Target, large ribosomal subunit protein uL30 from Methanoculleus marisnigri: MYAVVQVRGVVKTNHEIKDTLKMLRLHHVNHCVLVPDTPAYLGMIRKVKDFVAYGEVDKDTLATLLRTRGRLTGDEKLTDEYVRAHTPYADIDEFAAALCDGEMSFRDLVEIKPVLRLHPPRKGYKTIKRTFQQGGALGYYGPQINDLLYKMR

Starting nanobody: QVQLQESGGGLVQAGDSLRLSCAASGRKFKLYIVGWFRQAPGKEREFVAASARENIIADSVKGRFTISRNNAKNTVYLQMNSLKPEDTAVYYCVAVKYANARDLEDPDDYAYWGQGTQVTVSS

Predicted starting complex, target first:
């Protein structure tokens, strides 16, 4: 399971980049989506690699983001009560684990918003002109994506 | 979509035990609540049990019937002990998505129904 965060705006970029971000449901900087580890989704991420940060999200980080940023339709907060009522899981921690393991997806629920609107990262992003490997903010973070996500809770 | 197939019905004597199986086909079986209704001749459908996050057993069969679930086999079981002639009915496996469930004892809550299996308990 990958988390994909939009780091850069798309003003004055080509339509292929804009269309790919739209297909990922990324319309704004600091928005985050969860995508399965499939060749199709990895291909989409590669097309937009200069605009996003991505990596393997863990269940503890995802649970934290769901508690702070999870929203239902009508912009109500996601709660343990909602999870218990509409899923086989007892709380948000079990739900996050199920999402990470691919046992469930946001598409299995009608009322949950599939995009997490994150807070800008504490202390800001590193340079948006370089990849993570080069000391910047872009591209593949591996498991270190969880450090960025935590700063955005 | 899920398709349900019951098995294990038959003719037994009062006091015997019988185990019904409901095999489900379809994706994401664990996201469904699966249960059992029964219908005796000339009577309305009666809730028997549901395998949800917490199992629900009808008062009329508590202590005699239990429900269990094997997600790896996409199967739900109804264990029926100490059978009585009044348990004679067609037993239906039923299913609804967790996301759509409202009242699990209401037959209208369930979108998917099996064809039923006959259980006959003689004196």
């Amino acid at each position: 399971m990958y988390a994909v965060v939009q780091v850069r705006g798309v003003v004055k970029t080509n339509h292929e980049i804009k269309d790919t971000l739209k297909m990922l449901r990324l319309h704004h900087v600091n928005h985050c989506v969860l995508v399965p580890d499939t060749p199709a989704y990895l291909g989409m991420i590669r097309k937009v690699k200069d605009f996003v940060a991505y990596g393997e999200v863990d269940k503890d980080t995802l649970a934290t983001l769901l508690r702070t940023r999870g929203r239902l339709t009508g912009d109500e907060k996601l709660t343990d009560e909602y999870v218990r009522a509409h899923t086989p899981y007892a709380d948000i921690d079990e739900f996050a684990a199920a999402l990470c393991d691919g046992e469930m997806s946001f598409r299995d629920l009608v009322e949950i918003k599939p995009v997490l609107r994150l807070h800008p990262p504490r202390k800001g992003y590193k340079t948006i002109k370089r990849t993570f490997q080069q000391g910047g903010a872009l591209g593949y973070y591996g498991p270190q994506i969880n450090d960025l996500l935590y700063k955005m809770r | 979509q899920v398709q349900l197939q019951e098995s294990g019905g038959g003719l037994v004597q009062a006091g015997d035990s019988l185990r019904l199986s409901c095999a489900a086909s379809g994706r994401k079986f664990k996201l469904y609540i699966v249960g059992w209704f029964r219908q005796a001749p000339g009577k309305e459908r009666e809730f028997v049990a549901a395998s949800a996050r917490e199992n629900i057993i009808a008062d009329s069969v508590k202590g005699r019937f239990t429900i269990s679930r094997n997600n790896a086999k996409n199967t739900v079981y109804l264990q029926m002990n100490s059978l009585k002639p009044e348990d004679t009915a067609v037993y239906y496996c039923v299913a609804v998505k967790y996301a759509n469930a409202r009242d699990l004892e209401d037959p209208d809550d369930y979108a998917y129904w099996g064809q039923g299996t006959q259980v006959t308990v003689s004196s």

The site is a helix-and-loop patch formed mainly by target residues Arg84 to Ala90 and Glu103 to Val110. The nanobody approaches it with CDR1 (Lys28, Lys30, Leu31), CDR2 (Arg53) and CDR3 (Tyr98). Numbering is sequential along each chain, and all mutations are in the nanobody.

All structures and binding changes here are computed, not measured experimentally. Each variant is compared with its parent, the best design up to that point.

## Variant 1: E54D+A99Q

Glu54 in CDR2 has no stable contact, while Ala99 in CDR3 grazes target His86, Asp108 and Leu109. The predicted effect is negative, and no reliable complex emerges. Glutamine may crowd that spot, though the shorter acid could also be responsible.

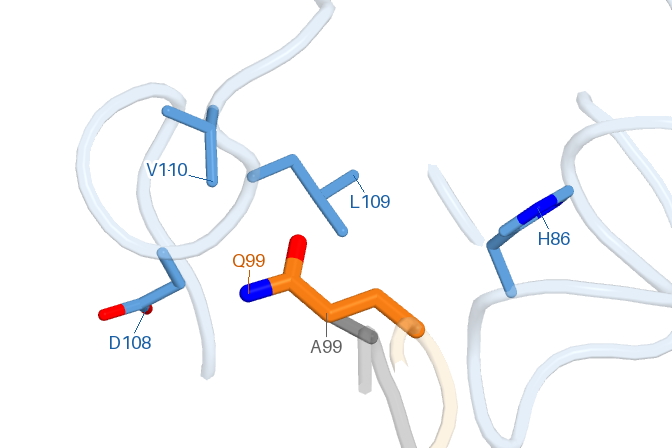
A99Q near target His86, Asp108, Leu109 and Val110, with the old side chain gray, the new one orange and target residues blue. In every panel, a dashed line is a polar contact in that particular model; a bond that most other predictions lack is treated as absent in the text.

## Variant 2: K30H+E105R

Lys30 forms a salt bridge with target Glu103, and the nanobody's Glu105 has no persistent contact. The pair ranks better and becomes the parent. His30 rests against Glu103 and hydrogen-bonds to its backbone, while Arg105 stays off the interface. A compact ring may fit here better than a flexible charge, but the two effects aren't separated.

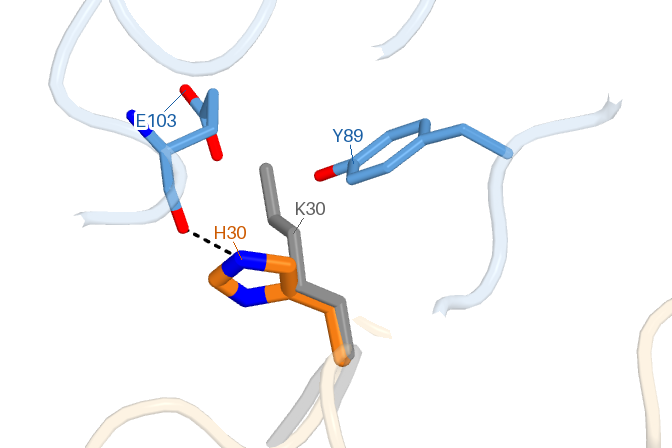
K30H beside target Tyr89 and Glu103.

## Variant 3: R53H+N100D

Arg53 lies against target Arg84, Pro88 and Tyr89 and hydrogen-bonds to the backbone of Arg84, Thr87 and Pro88. The nanobody's Asn100 just brushes target Val110. Predicted affinity is higher, so both mutations are kept. His53 retains those contacts except the Pro88 hydrogen bond, and Asp100 makes no lasting contact. Removing a positive charge beside target Arg84 plausibly helps.

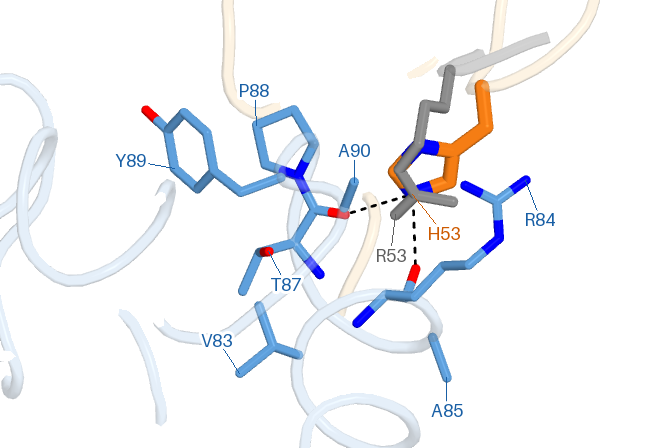
R53H with target Arg84, Thr87, Pro88 and Tyr89.

## Variant 4: L31V+A99S

Leu31 nestles among target Pro88, Met104 and Asp108, and Ala99 now shares a backbone-to-backbone hydrogen bond with target His86. The result is a large predicted loss. Ser99 keeps that bond, but Val31 only skims Pro88, and Lys28 stops packing against target Asp108. Valine is probably too short to fill leucine's place.

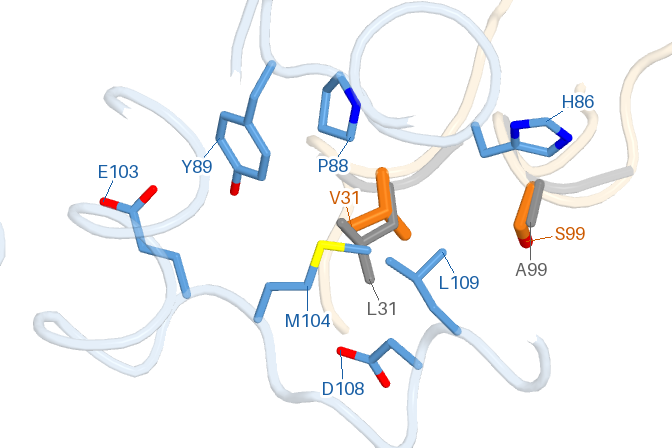
L31V+A99S with target His86, Pro88, Met104 and Asp108.

## Variant 5: L31D+Y98S

Leu31 contacts target Pro88, Met104 and Asp108, while Tyr98 leans on target Thr87 and Pro88. This variant ranks far worse and has no dependable binding mode. It likely suffers from losing hydrophobic cover around Pro88 and from placing an acid near Asp108.

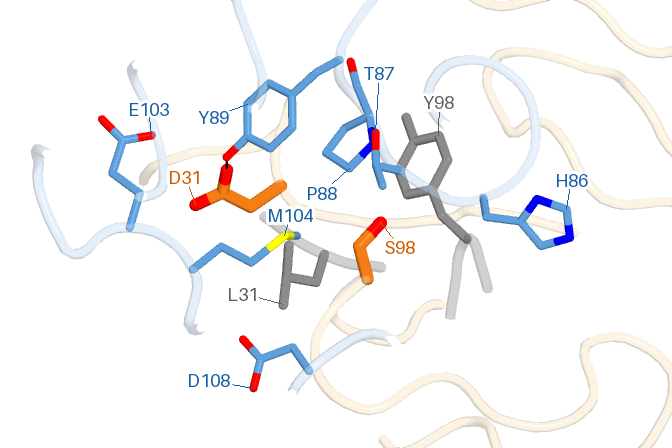
L31D+Y98S around target Thr87, Pro88, Met104 and Asp108.

## Variant 6: L31F+Y98H

The same two neighbors of target Pro88 now become phenylalanine and histidine. The combination is predicted to be strongly deleterious, with the nanobody's placement uncertain. Phenylalanine may be too bulky for the leucine's niche, or histidine a poor substitute for tyrosine's larger surface.

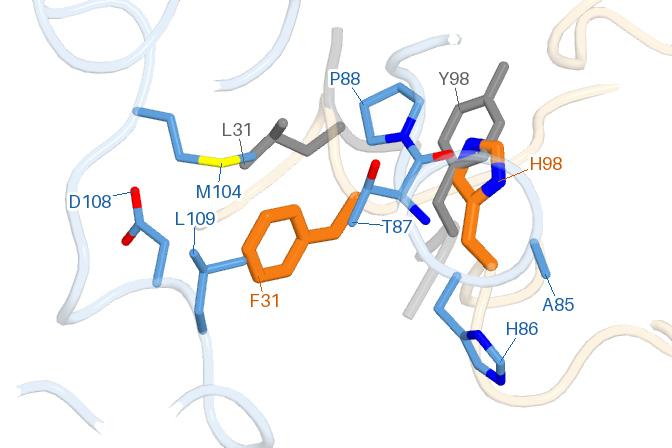
L31F+Y98H around target Thr87, Pro88 and Met104.

## Variant 7: H53W+A99S

His53 hydrogen-bonds to the backbone of target Arg84 and Thr87, and Ala99 to that of target His86. Predicted affinity is much lower, and no convincing pose is found. Tryptophan may not fit against the loop, though Ser99 now features in two losses and can't be cleared.

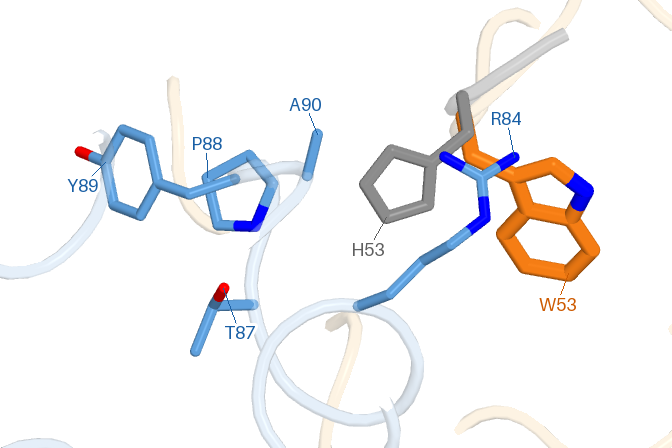
H53W laid onto the parent's pose, near target Arg84, Thr87, Pro88 and Tyr89.

## Variant 8: H30Y+E54Y

His30 holds target Glu103, whereas Glu54 has only a glancing contact with target Arg84. The predicted effect is strongly negative, leaving no trustworthy complex to inspect. A longer ring at 30 might disrupt the backbone hydrogen bond, and Tyr54 removes a potentially useful charge near Arg84.

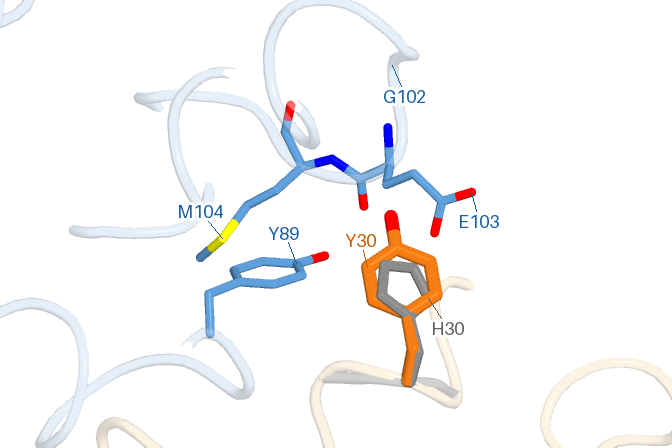
H30Y laid onto the parent's pose, beside target Tyr89, Glu103 and Met104.

## Variant 9: K28S+L31D

Lys28 forms a salt bridge with target Asp108, which Leu31 also touches. A large predicted loss follows, with no settled pose. Together the mutations remove Asp108's positive partner and bring in a like charge, which is probably repulsive.

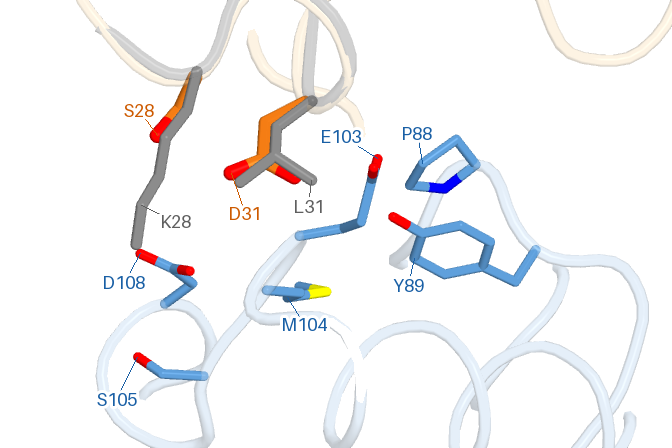
K28S+L31D laid onto the parent's pose, near target Pro88, Met104 and Asp108.

## Variant 10: H30K+H53R

Both histidines revert, His30 at target Glu103 and His53 along the target's Arg84 to Tyr89 stretch. The variant ranks much worse. Lys30 regains its salt bridge, but Arg53 sits close to the like-charged Arg84 and lacks the Tyr89 contact, and Ala99 loses its bond to target His86. Since Arg105 and Asp100 remain, the histidines evidently matter, at least as a pair.

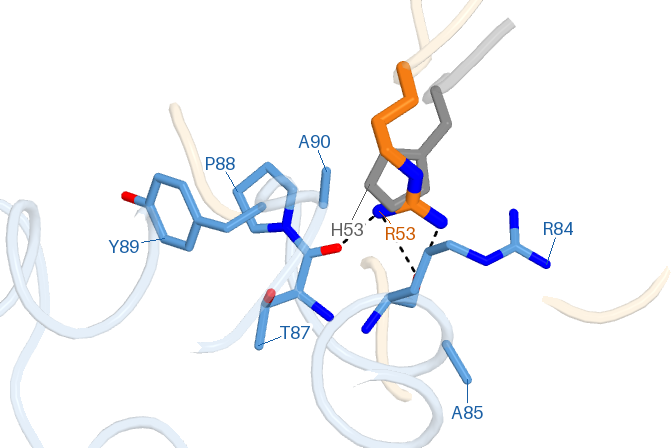
H53R with target Arg84, Thr87, Pro88 and Tyr89.

## Variant 11: H53R+D100F

His53 lies against target Arg84, Pro88 and Tyr89, while Asp100 has no steady partner. This pair is predicted to be roughly neutral, and the parent stays. Arg53 keeps the backbone hydrogen bonds but packs only against Arg84, and Phe100 reaches target Val110. The new hydrophobic contact may offset a cost at 53, or both effects may be small.

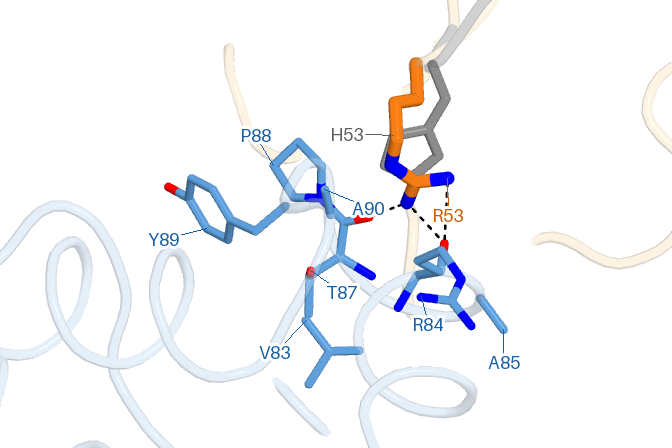
H53R near target Arg84, Pro88 and Tyr89.

## Variant 12: H30Y+L31V

His30 and Leu31 together cover target Glu103, Pro88, Met104 and Asp108. Predicted affinity falls sharply, and the pose is unreliable. Each mutation has appeared in an earlier loss, which suggests that this part of CDR1 is sensitive to side-chain shape.

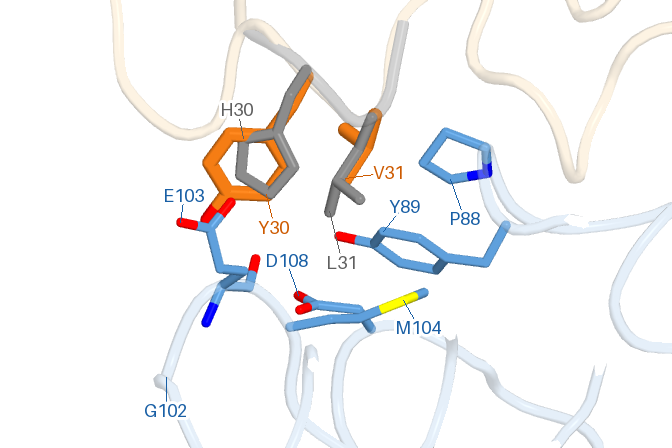
H30Y+L31V laid onto the parent's pose, near target Pro88, Glu103, Met104 and Asp108.

## Variant 13: N55D+D100Y

Neither Asn55 in CDR2 nor Asp100 in CDR3 touches the target consistently. The outcome is a predicted gain, making this the new parent. Tyr100 settles against target Val110 and Tyr98 picks up target His86, while Asp55 makes no stable contact. Aromatic cover for the valine is the likelier explanation and fits Phe100's behavior, though Asp55 may contribute.

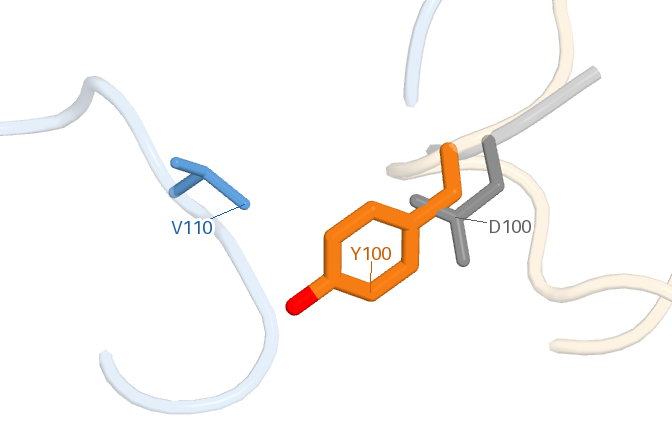
D100Y beside target Val110.

## Variant 14: H30R+H53I

His30 hydrogen-bonds to the target backbone at Glu103, and His53 at Arg84 and Thr87. The predicted effect is strongly negative, with no credible docking arrangement. Isoleucine's side chain cannot hydrogen-bond, and arginine may be too long for position 30.

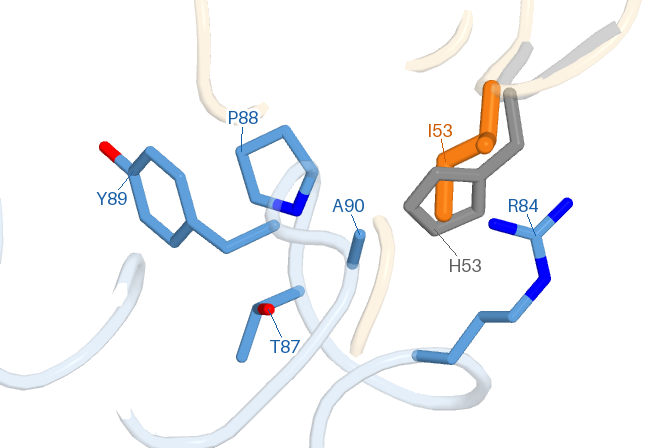
H53I laid onto the parent's pose, near target Arg84, Thr87, Pro88 and Tyr89.

## Variant 15: H30R+A99H

His30 rests on target Glu103, while Ala99 bonds to target His86 and now also sits against target Leu109. The variant ranks far worse. Arg30 trades the backbone hydrogen bond for a salt bridge with Glu103. His99 adds hydrogen bonds and packing with His86 and target Val110, but Tyr100 loses its hold on that valine. The extra contacts don't explain the drop; displacing Tyr100 or losing His30's bond might.

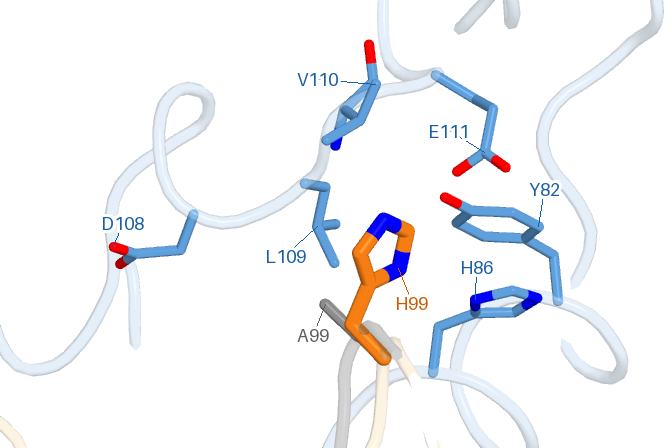
A99H among target His86, Leu109 and Val110.

## Variant 16: H53Y+E54D

His53 fits along target Arg84, Thr87, Pro88 and Tyr89, and Glu54 lightly touches Arg84. These mutations are predicted to be highly deleterious, and no well-defined complex results. Tyrosine, like tryptophan, may be too large a ring here, although Asp54 was also part of an earlier loss.

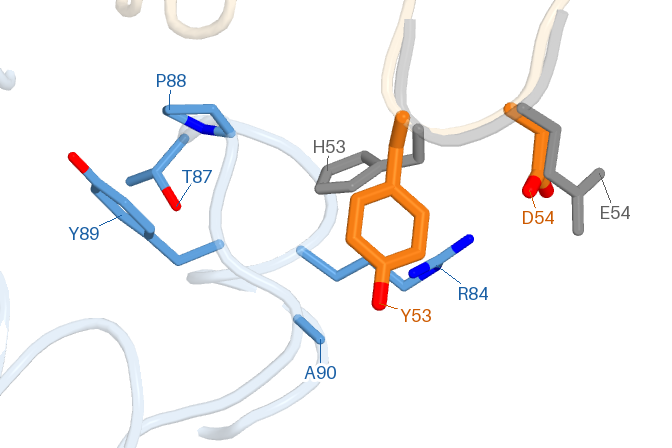
H53Y+E54D laid onto the parent's pose, near target Arg84, Pro88 and Tyr89.

## Variant 17: K28R+Y100P

Lys28 pairs with target Asp108, and Tyr100 covers target Val110. Predicted affinity is far lower. Arg28 keeps the salt bridge and adds a hydrogen bond to the backbone of target Glu103, while His53 gains one to target Pro88. Pro100 contacts target His86 instead of Val110, and Ala99's backbone bond shifts from His86 to target Ala85. Proline probably reshapes CDR3, though Arg28 is never tested alone.

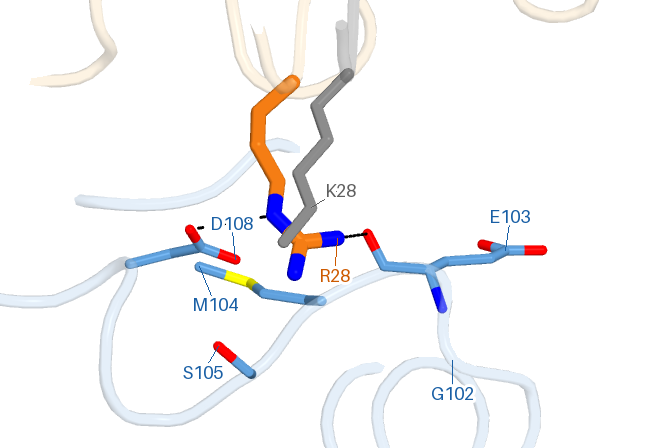
K28R near target Glu103 and Asp108.

## The final design and what the target favors

The best design is variant 13: QVQLQESGGGLVQAGDSLRLSCAASGRKFHLYIVGWFRQAPGKEREFVAASAHEDIIADSVKGRFTISRNNAKNTVYLQMNSLKPEDTAVYYCVAVKYAYARDLRDPDDYAYWGQGTQVTVSS

It carries K30H+R53H+N55D+N100Y+E105R, ranks far better than the start and has a confidently predicted interface.

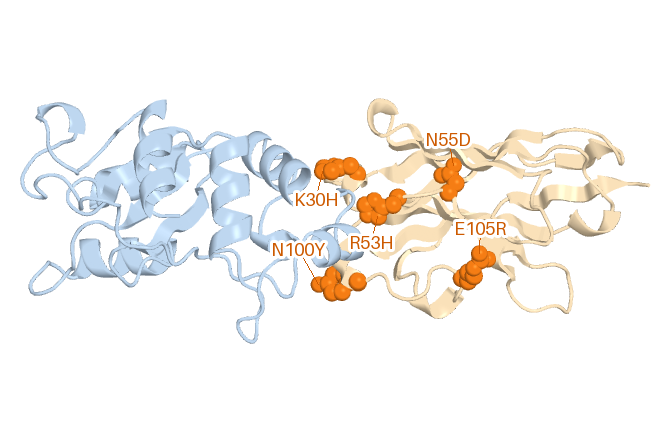
The final complex, with the target pale blue, the nanobody pale orange and side chains that differ from the start as orange spheres.

The predictions favor a hydrophobic center around target Pro88, with a medium aliphatic side chain at 31 (leucine, also reaching target Met104) and an aromatic at 98 (tyrosine, along target His86 to Pro88). Beside it, they favor compact hydrogen-bonding rings: His30 at target Glu103, and His53 at the backbone of target Arg84 and Thr87. A positive residue at 28 pairs with target Asp108. In CDR3, a small Ala99 bonds to the His86 backbone and seems to leave room for an aromatic at 100 to cover target Val110. Asp55 and Arg105 have no clear interface role.

The predictions argue against changing Leu31, especially to an acid, and against long basic residues or tyrosine at 30, large aromatics or isoleucine at 53, bigger residues at 99 and proline at 100. Because every variant pairs two mutations, these single-position preferences remain inferences.